Designing a minibinder against an archaeal GAF domain-containing protein

The site on this GAF domain-containing protein from a Thermoproteota archaeon posed a problem of mixed chemistry. A tryptophan and isoleucines lay among lysines, arginines and a glutamate, so a binder had to cover nonpolar surface while accommodating the charges around it.

The target sequence was: MSIKRKFILTLKEIEKIVNTTNLDSRGKVKEILKFLRKNFEKYNWIGIYLLQGDKLFLYEYEGNRETQHKVISLDKGLCGLAAREKRIINVSDVSLNPYYLECFPETKSELVVPIFKDGIVIGEIDIDSYKLNAFDSNDEWFISKVANLISEII

The starting minibinder, 93 residues long, was: QEEEEEEEGSEEEQEEEELLDDLEEDIFQGFLRGNTEMMEVSVRFLLENFKPKNEERTKEILKNLSKRMSKAAKTKSKSARKRYRLFLRLVRQ

Backbone model:
Amino acid sequence: MSIKRKFILTLKEIEKIVNTTNLDSRGKVKEILKFLRKNFEKYNWIGIYLLQGDKLFLYEYEGNRETQHKVISLDKGLCGLAAREKRIINVSDVSLNPYYLECFPETKSELVVPIFKDGIVIGEIDIDSYKLNAFDSNDEWFISKVANLISEII
Amino acid sequence: QEEEEEEEGSEEEQEEEELLDDLEEDIFQGFLRGNTEMMEVSVRFLLENFKPKNEERTKEILKNLSKRMSKAAKTKSKSARKRYRLFLRLVRQ
């Protein structure tokens, strides 16, 4: 199956979770994150942070390890940078990035995608990968679409 | 076998056309609503995945978008005109 078709089919399943699954918002988000990890082995840890005031609070995650960064100040890390700059932050090698706040020693690259609702950043999707340069423009597009779908339930 | 192969090919073509329609709309709505990131990532996705495969269809979509954005930008804020200029810059890459 081509990677583009894999993205399209995954988005269709996420739409079903958002629109038809009899779960509360947190349950729907949890299912979406599980599905993302199931379909994309390189997405080693995925978390959703919600923006409240000047802090980002961990809402849900999927991965082998619990992060110690359950609350992130806006002036810290790649998550803070994405929230302040209101843009995607895609770091191909975290060891070379001065803003990187280490979550896991295995992490090699990181993708942070803001979640917009009505033009306002309400949170973000944070993805860690154990592979260098794991996220290309296709991943950026795909996760942005996922962010839009998640914005409908949070 | 021949029907199975033809049906699979037709399904893939329909999925691609749906994606292209979605991309065109995502780009335009990102422009209209000030979601610059959605506009940018969707433009890059379109160019990287469809320009090499079907340059003529890609150019048609970009021409339609430029026309729609230009019309909307005449009646919109400075920020909309800035987003339109960003779109044009992205397309020229």

Every structure and binding outcome here came from computation, and none was measured.

In the starting model, Leu19 and Leu23 of the binder's first helix and Val41 and Phe45 of its second surrounded target Trp141. Binder Glu15 and Asp26 formed salt bridges with target Arg5 and Lys145, respectively. Each design was made from the template, meaning the best design up to that point.

The first design changed arginine 33 to serine, at a first-helix position with no stable hold on the target. Predicted binding, given this substitution, stayed about level. The serine only grazed target Gly119, which suggested that neither side chain contributed much, and Arg33 was kept.

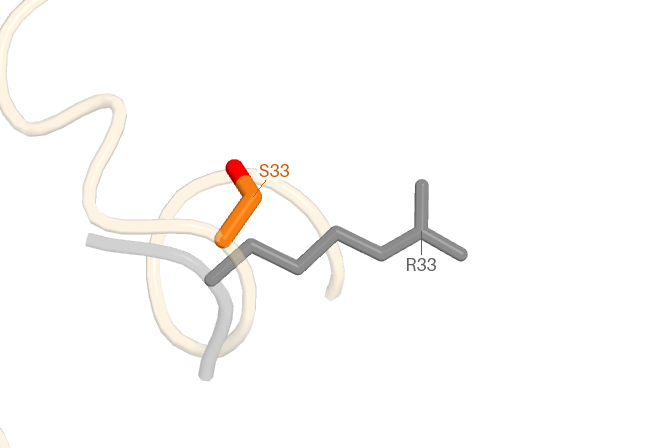
Arginine 33 to serine, with the old side chain gray and the new one orange; target residues, blue in the close-ups, were too distant to draw here. Throughout, dashed lines are the polar contacts of just the one model drawn; only those that persist from model to model count as bonds in the text.

The second design changed glutamate 8 to glutamine, leucine 23 to phenylalanine, arginine 44 to leucine and phenylalanine 50 to tyrosine. Leu23 had rested against target Trp141, Glu8 and Phe50 had brushed target Arg5 and Lys4, respectively, and Arg44 had no regular partner. With these substitutions, modelled binding suffered badly, and the template stood. The binder could not be placed reliably, and this design alone could not show which change was responsible.

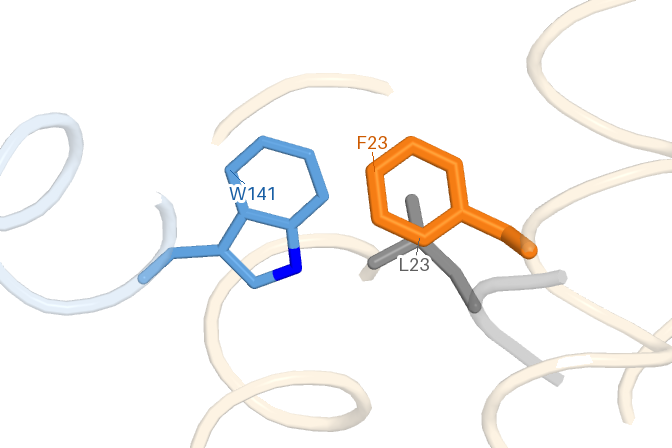
Leucine 23 to phenylalanine, beside target Trp141.

The third design combined glutamate 15 to asparagine, leucine 23 to phenylalanine, asparagine 49 to isoleucine and phenylalanine 50 to lysine. On the target, Glu15 had paired with Arg5, Leu23 had met Trp141, and loop residues Asn49 and Phe50 had touched Lys4, with Asn49 also hydrogen-bonding to Asn138. By prediction, the set left the binder holding the target far less tightly, and it was dropped. No dependable complex emerged. Lost polar contacts may have mattered, as may the phenylalanine shared with the previous design.

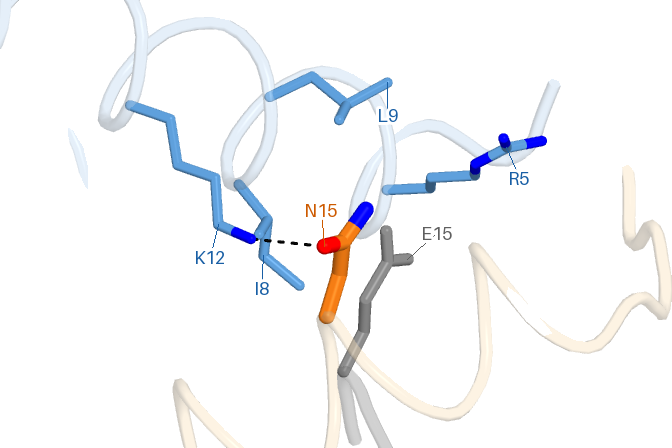
Glutamate 15 to asparagine, with target Arg5, Ile8, Leu9 and Lys12.

The fourth design changed only leucine 23 to phenylalanine, at the contact with target Trp141. When this substitution was applied, computed binding went down sharply, so Leu23 stayed. The model gave no trustworthy arrangement, but a larger, rigid ring probably could not fit where leucine had met the tryptophan. This substitution was enough to account for the two preceding losses, leaving its companions there unjudged.

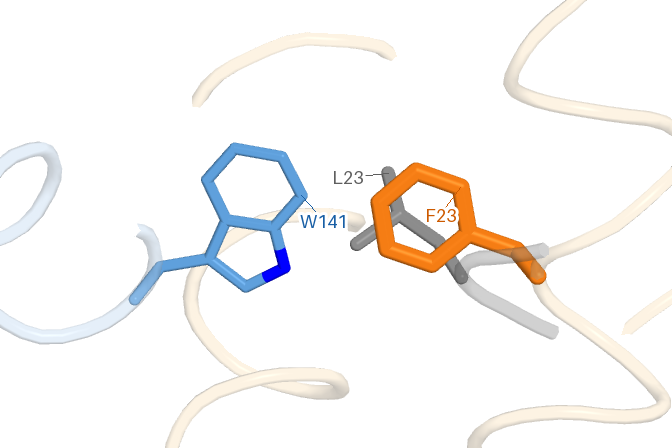
Leucine 23 to phenylalanine as a single substitution, with target Trp141.

The fifth design changed glutamate 15 to aspartate, aspartate 26 to asparagine, asparagine 35 to phenylalanine and glutamate 37 to phenylalanine. Glu15 and Asp26 had bridged to target Arg5 and Lys145, Asn35 had skimmed target Phe116 and Asn148, and Glu37 had lain against target Arg87 and Ile88. Relative to the template, the substitutions greatly weakened the predicted association and were discarded. The binder's position became uncertain. Shortening one acid and neutralizing another could have disrupted the salt bridges, while the new rings may have crowded the site's edge.

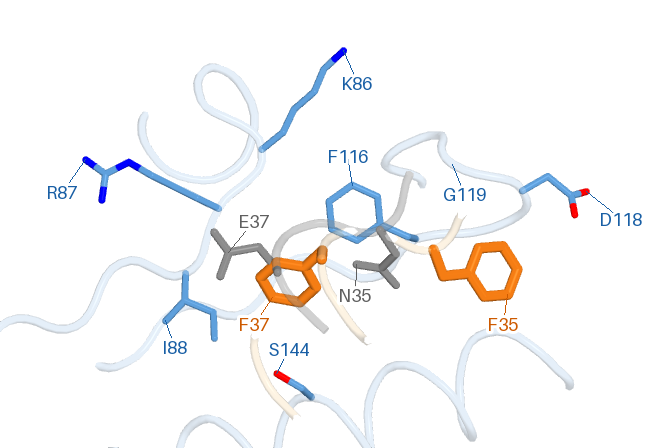
Glutamate 37 and asparagine 35 to phenylalanine, with target residues including Arg87, Ile88 and Phe116.

The sixth design changed glutamate 11 to methionine, serine 42 to glycine, arginine 44 to methionine and phenylalanine 45 to histidine. Phe45 had nestled against target Lys4, Asn138 and Trp141. Glu11 and Ser42 had lightly touched target Arg5 and Trp141, respectively, and Arg44 had no lasting contact. Predicted binding dropped steeply, and the template was retained. No credible placement was found. Histidine may have been too polar beside the tryptophan, or glycine may have loosened the second helix.

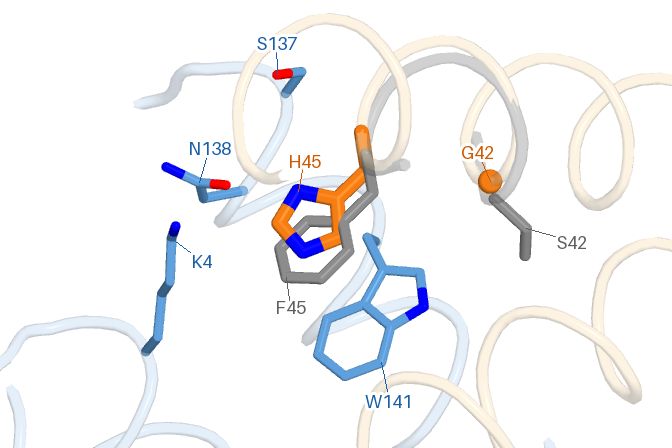
Phenylalanine 45 to histidine and serine 42 to glycine, with target Lys4, Ser137, Asn138 and Trp141.

The seventh design changed leucine 19 to phenylalanine, glutamate 37 to arginine, phenylalanine 50 to serine and lysine 53 to leucine. Leu19 had covered target Ile8 and Trp141, Glu37 had met target Arg87 and Ile88, and Phe50 and Lys53 had sat near target Lys4. For this combination, modelled binding suffered heavily, and nothing was carried forward. Without a reliable complex, crowding at binder position 19 and repulsion between the new arginine and target Arg87 remained only plausible causes.

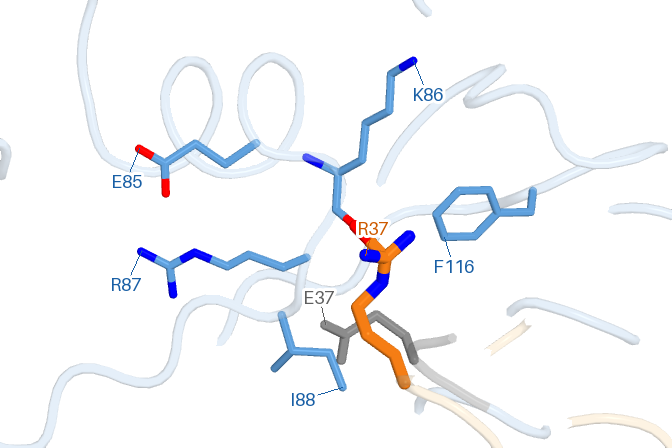
Glutamate 37 to arginine, with target residues including Lys86, Arg87 and Ile88.

The eighth design changed glutamate 25 to lysine, arginine 44 to isoleucine, asparagine 54 to tyrosine and threonine 58 to valine. None of the old residues had consistently touched the target. The substitutions were predicted to leave the binder bound more tightly, and this design became the template. Of the new residues, only Ile44 reached the target, brushing Ser137. Elsewhere, binder Glu12 settled against target Arg5, binder Glu15 added contact with target Ile8 and a salt bridge to Lys12, and binder Lys53 no longer sat near the like charge of target Lys4. The gain may have come from a subtle reseating of the helices, with no single substitution shown to be responsible.

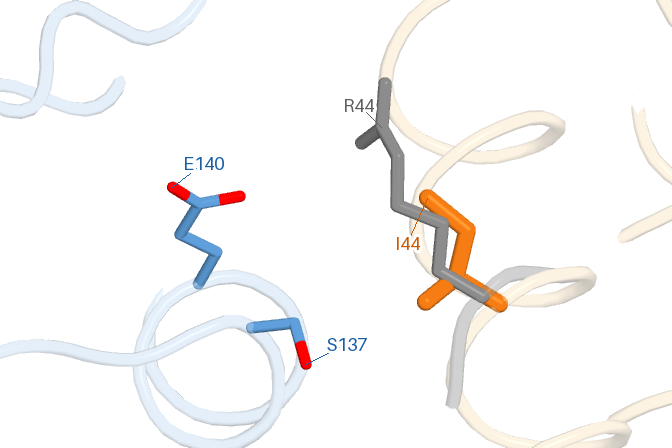
Arginine 44 to isoleucine, with target Ser137 and Glu140.

The ninth design changed valine 41 to glutamate, where the valine had fitted against target Glu140 and Trp141. With this substitution applied, computed binding went far down, and Val41 stayed. The glutamate kept those neighbours and reached target Ile88, but brought its negative charge close to that of Glu140. Hydrogen bonds appeared elsewhere, to target Gly119 and Asn148, while the recent gains at binder Glu12 and Glu15 vanished. Repulsion and the cost of burying a carboxylate probably outweighed the added contacts.

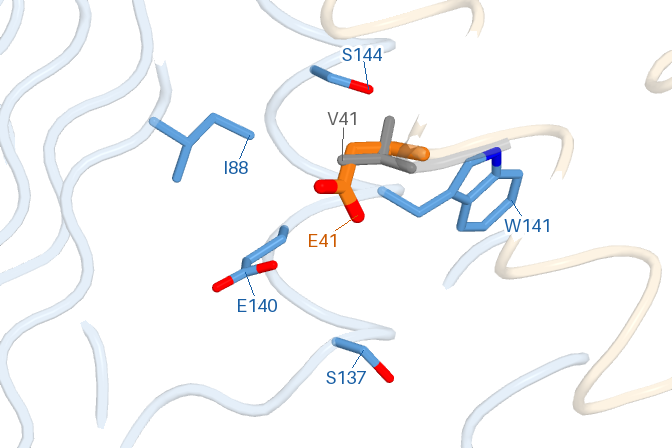
Valine 41 to glutamate, with target residues including Ile88, Glu140 and Trp141.

The tenth design changed glutamate 11 to tyrosine, glutamate 16 to methionine, methionine 38 to glutamine and asparagine 49 to tyrosine. On the target, Glu11 had grazed Arg5, Glu16 had paired with Lys4, Met38 had lain against Ser144 and Lys145, and Asn49 had hydrogen-bonded to Lys4 and Asn138. Relative to the template, the set greatly weakened the modelled association and was not kept. The binder adopted a different pose, with positions 11, 16 and 38 disengaged and Tyr49 meeting target Phe57 and making a backbone hydrogen bond with target Arg26. Removing several anchors together probably cost it the original seat.

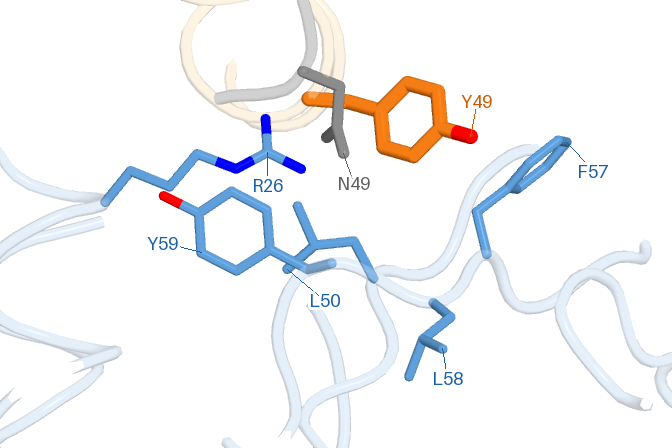
Asparagine 49 to tyrosine, with the template overlaid on this design's pose near target residues including Arg26 and Phe57.

The eleventh design changed glutamate 11 to lysine, glutamate 15 to glutamine, glutamate 18 to alanine and phenylalanine 50 to tyrosine. Glu15 had bridged target Arg5 and Lys12 and touched Ile8. Glu11 and Glu18 had skimmed that same arginine and lysine, respectively, and Phe50 had leaned on target Lys4. Predicted binding, given these substitutions, dropped a long way, and the template stood. The complex was poorly defined, plausibly because the first helix had lost acids facing a basic patch.

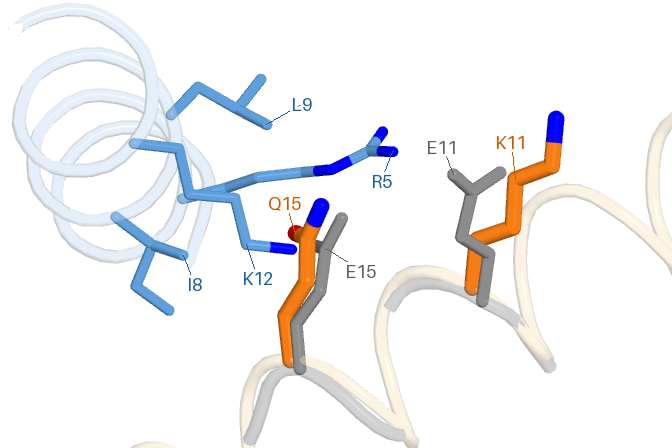
Glutamate 15 to glutamine and glutamate 11 to lysine, overlaid on the template's pose beside target Arg5, Ile8, Leu9 and Lys12.

The twelfth design changed only glutamate 15 to lysine, reversing the charge that had paired with target Arg5 and Lys12. On this reversal, modelled binding suffered severely, and Glu15 stayed. The binder found no convincing position, most likely because attraction had become repulsion. Asparagine, aspartate and glutamine here had also accompanied large losses, though only lysine was tested alone.

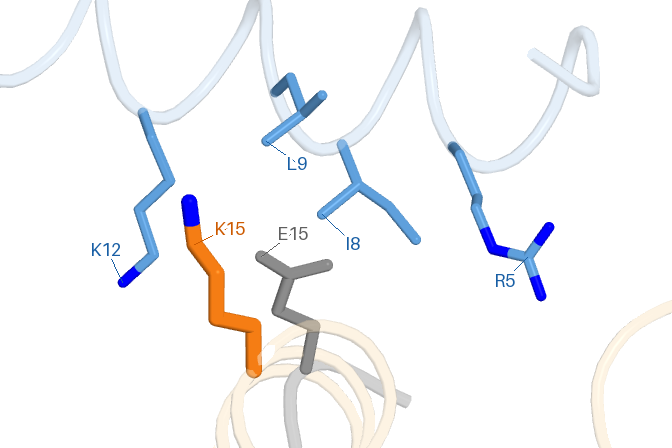
Glutamate 15 to lysine, with target Arg5, Ile8, Leu9 and Lys12.

The thirteenth design changed glutamate 12 to aspartate, shortening a side chain that had rested on target Arg5. By prediction, this left the binder bound less tightly, and Glu12 was retained. The aspartate kept the contact and even formed a salt bridge with Arg5, while binder Asp26 settled against target Lys145 and binder Val41 lost contact with target Glu140. The contacts did not clearly explain the loss, though aspartate's lower helix propensity may have contributed.

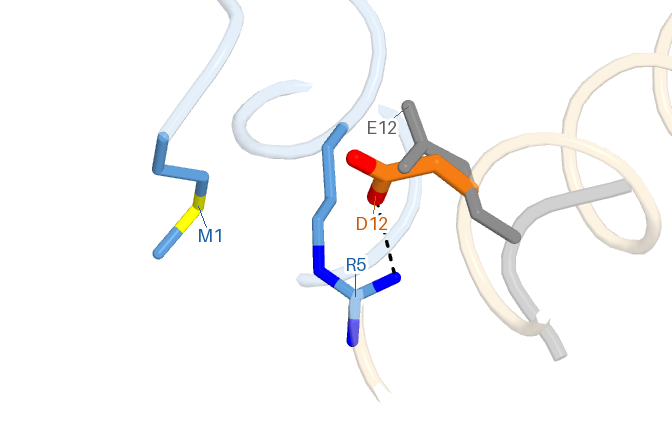
Glutamate 12 to aspartate, with target Met1 and Arg5.

The fourteenth design changed glutamate 48 to lysine, where the second helix had hydrogen-bonded to target Ser137. When this substitution was applied, computed binding went up, and the design became the template. The lysine merely brushed Ser137. Binder Glu15 lost its contacts with target Ile8 and Lys12, and binder Glu16 lay less closely against target Lys4 while keeping its salt bridge. These losses did not explain the gain; a longer-range benefit from reducing the binder's negative charge was one possibility.

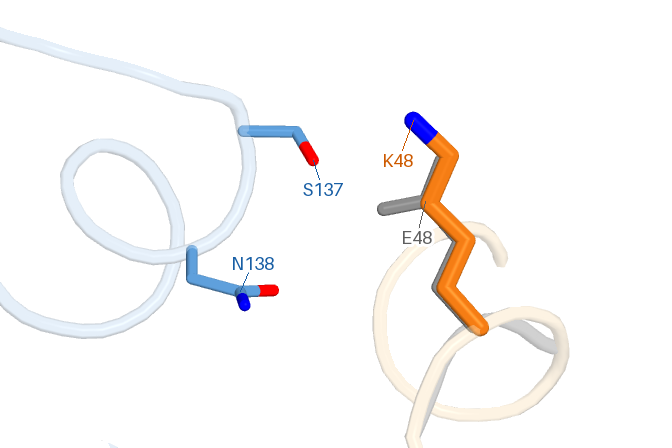
Glutamate 48 to lysine, with target Ser137 and Asn138.

The fifteenth design changed glutamate 16 to arginine, arginine 33 to glutamate, isoleucine 44 to valine and lysine 48 to alanine. Glu16 had paired with target Lys4, Arg33 had grazed target Gly119, and Ile44 and Lys48 had brushed target Ser137. Relative to the template, the substitutions greatly weakened the predicted association and were discarded. Glu33 and Val44 kept their light contacts, but Arg16 and Ala48 made no stable ones, and binder Asn49 exchanged its backbone hydrogen bond with target Lys4 for simple packing. Weaker anchoring at Lys4 was a likely cause, though it was not isolated.

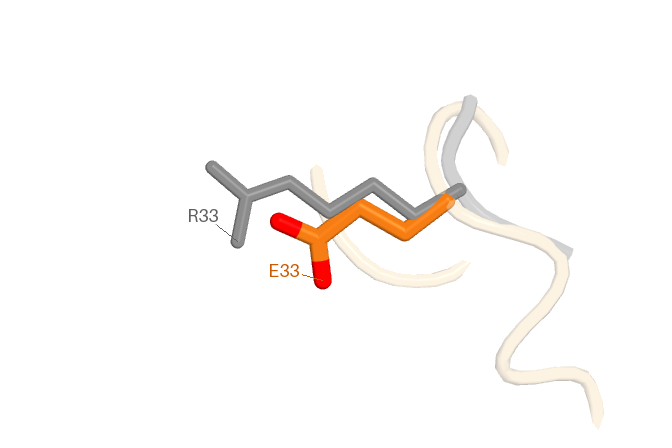
Arginine 33 to glutamate, with no target residue near enough to draw.

The fourteenth design was the best overall, with predicted binding far better than at the start and a confidently modelled interface. It carried glutamate 25 to lysine, arginine 44 to isoleucine, glutamate 48 to lysine, asparagine 54 to tyrosine and threonine 58 to valine.

Its sequence was: QEEEEEEEGSEEEQEEEELLDDLEKDIFQGFLRGNTEMMEVSVIFLLKNFKPKYEERVKEILKNLSKRMSKAAKTKSKSARKRYRLFLRLVRQ

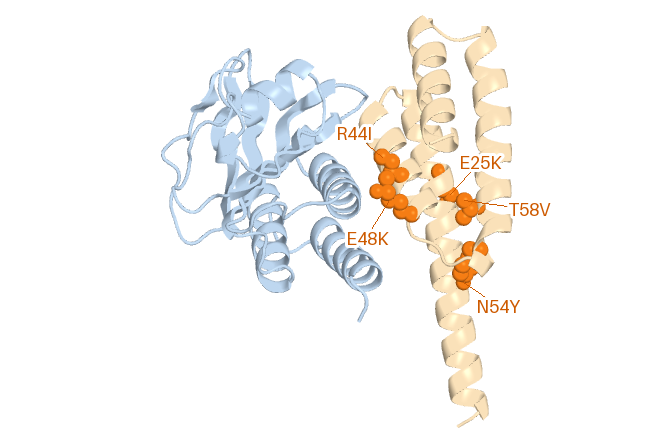
The whole final complex, with the target pale blue, the binder pale orange and side chains that differ from the start as orange spheres.

The predictions favored a closely fitted nonpolar cluster of binder Leu19, Leu23, Val41 and Phe45 around target Trp141, with binder Met38 alongside on target Ser144 and Lys145. Around it they favored acids facing the target's basic residues: Glu15 at Arg5, Glu16 at Lys4, Asp26 at Lys145 and Glu37 by Arg87. In the binder's loops, Asn49 supplied hydrogen bonds to target Lys4 and Asn138, and Asn35 rested on target Phe116.

The clearest things to avoid in the binder were phenylalanine at 23, glutamate at 41, lysine at 15 and, less severely, aspartate at 12. Support for the other anchors came only from modelled contacts and combined substitutions. Predicted gains came from keeping the cluster and its flanking acids intact while changing positions at or beyond the edge of the interface.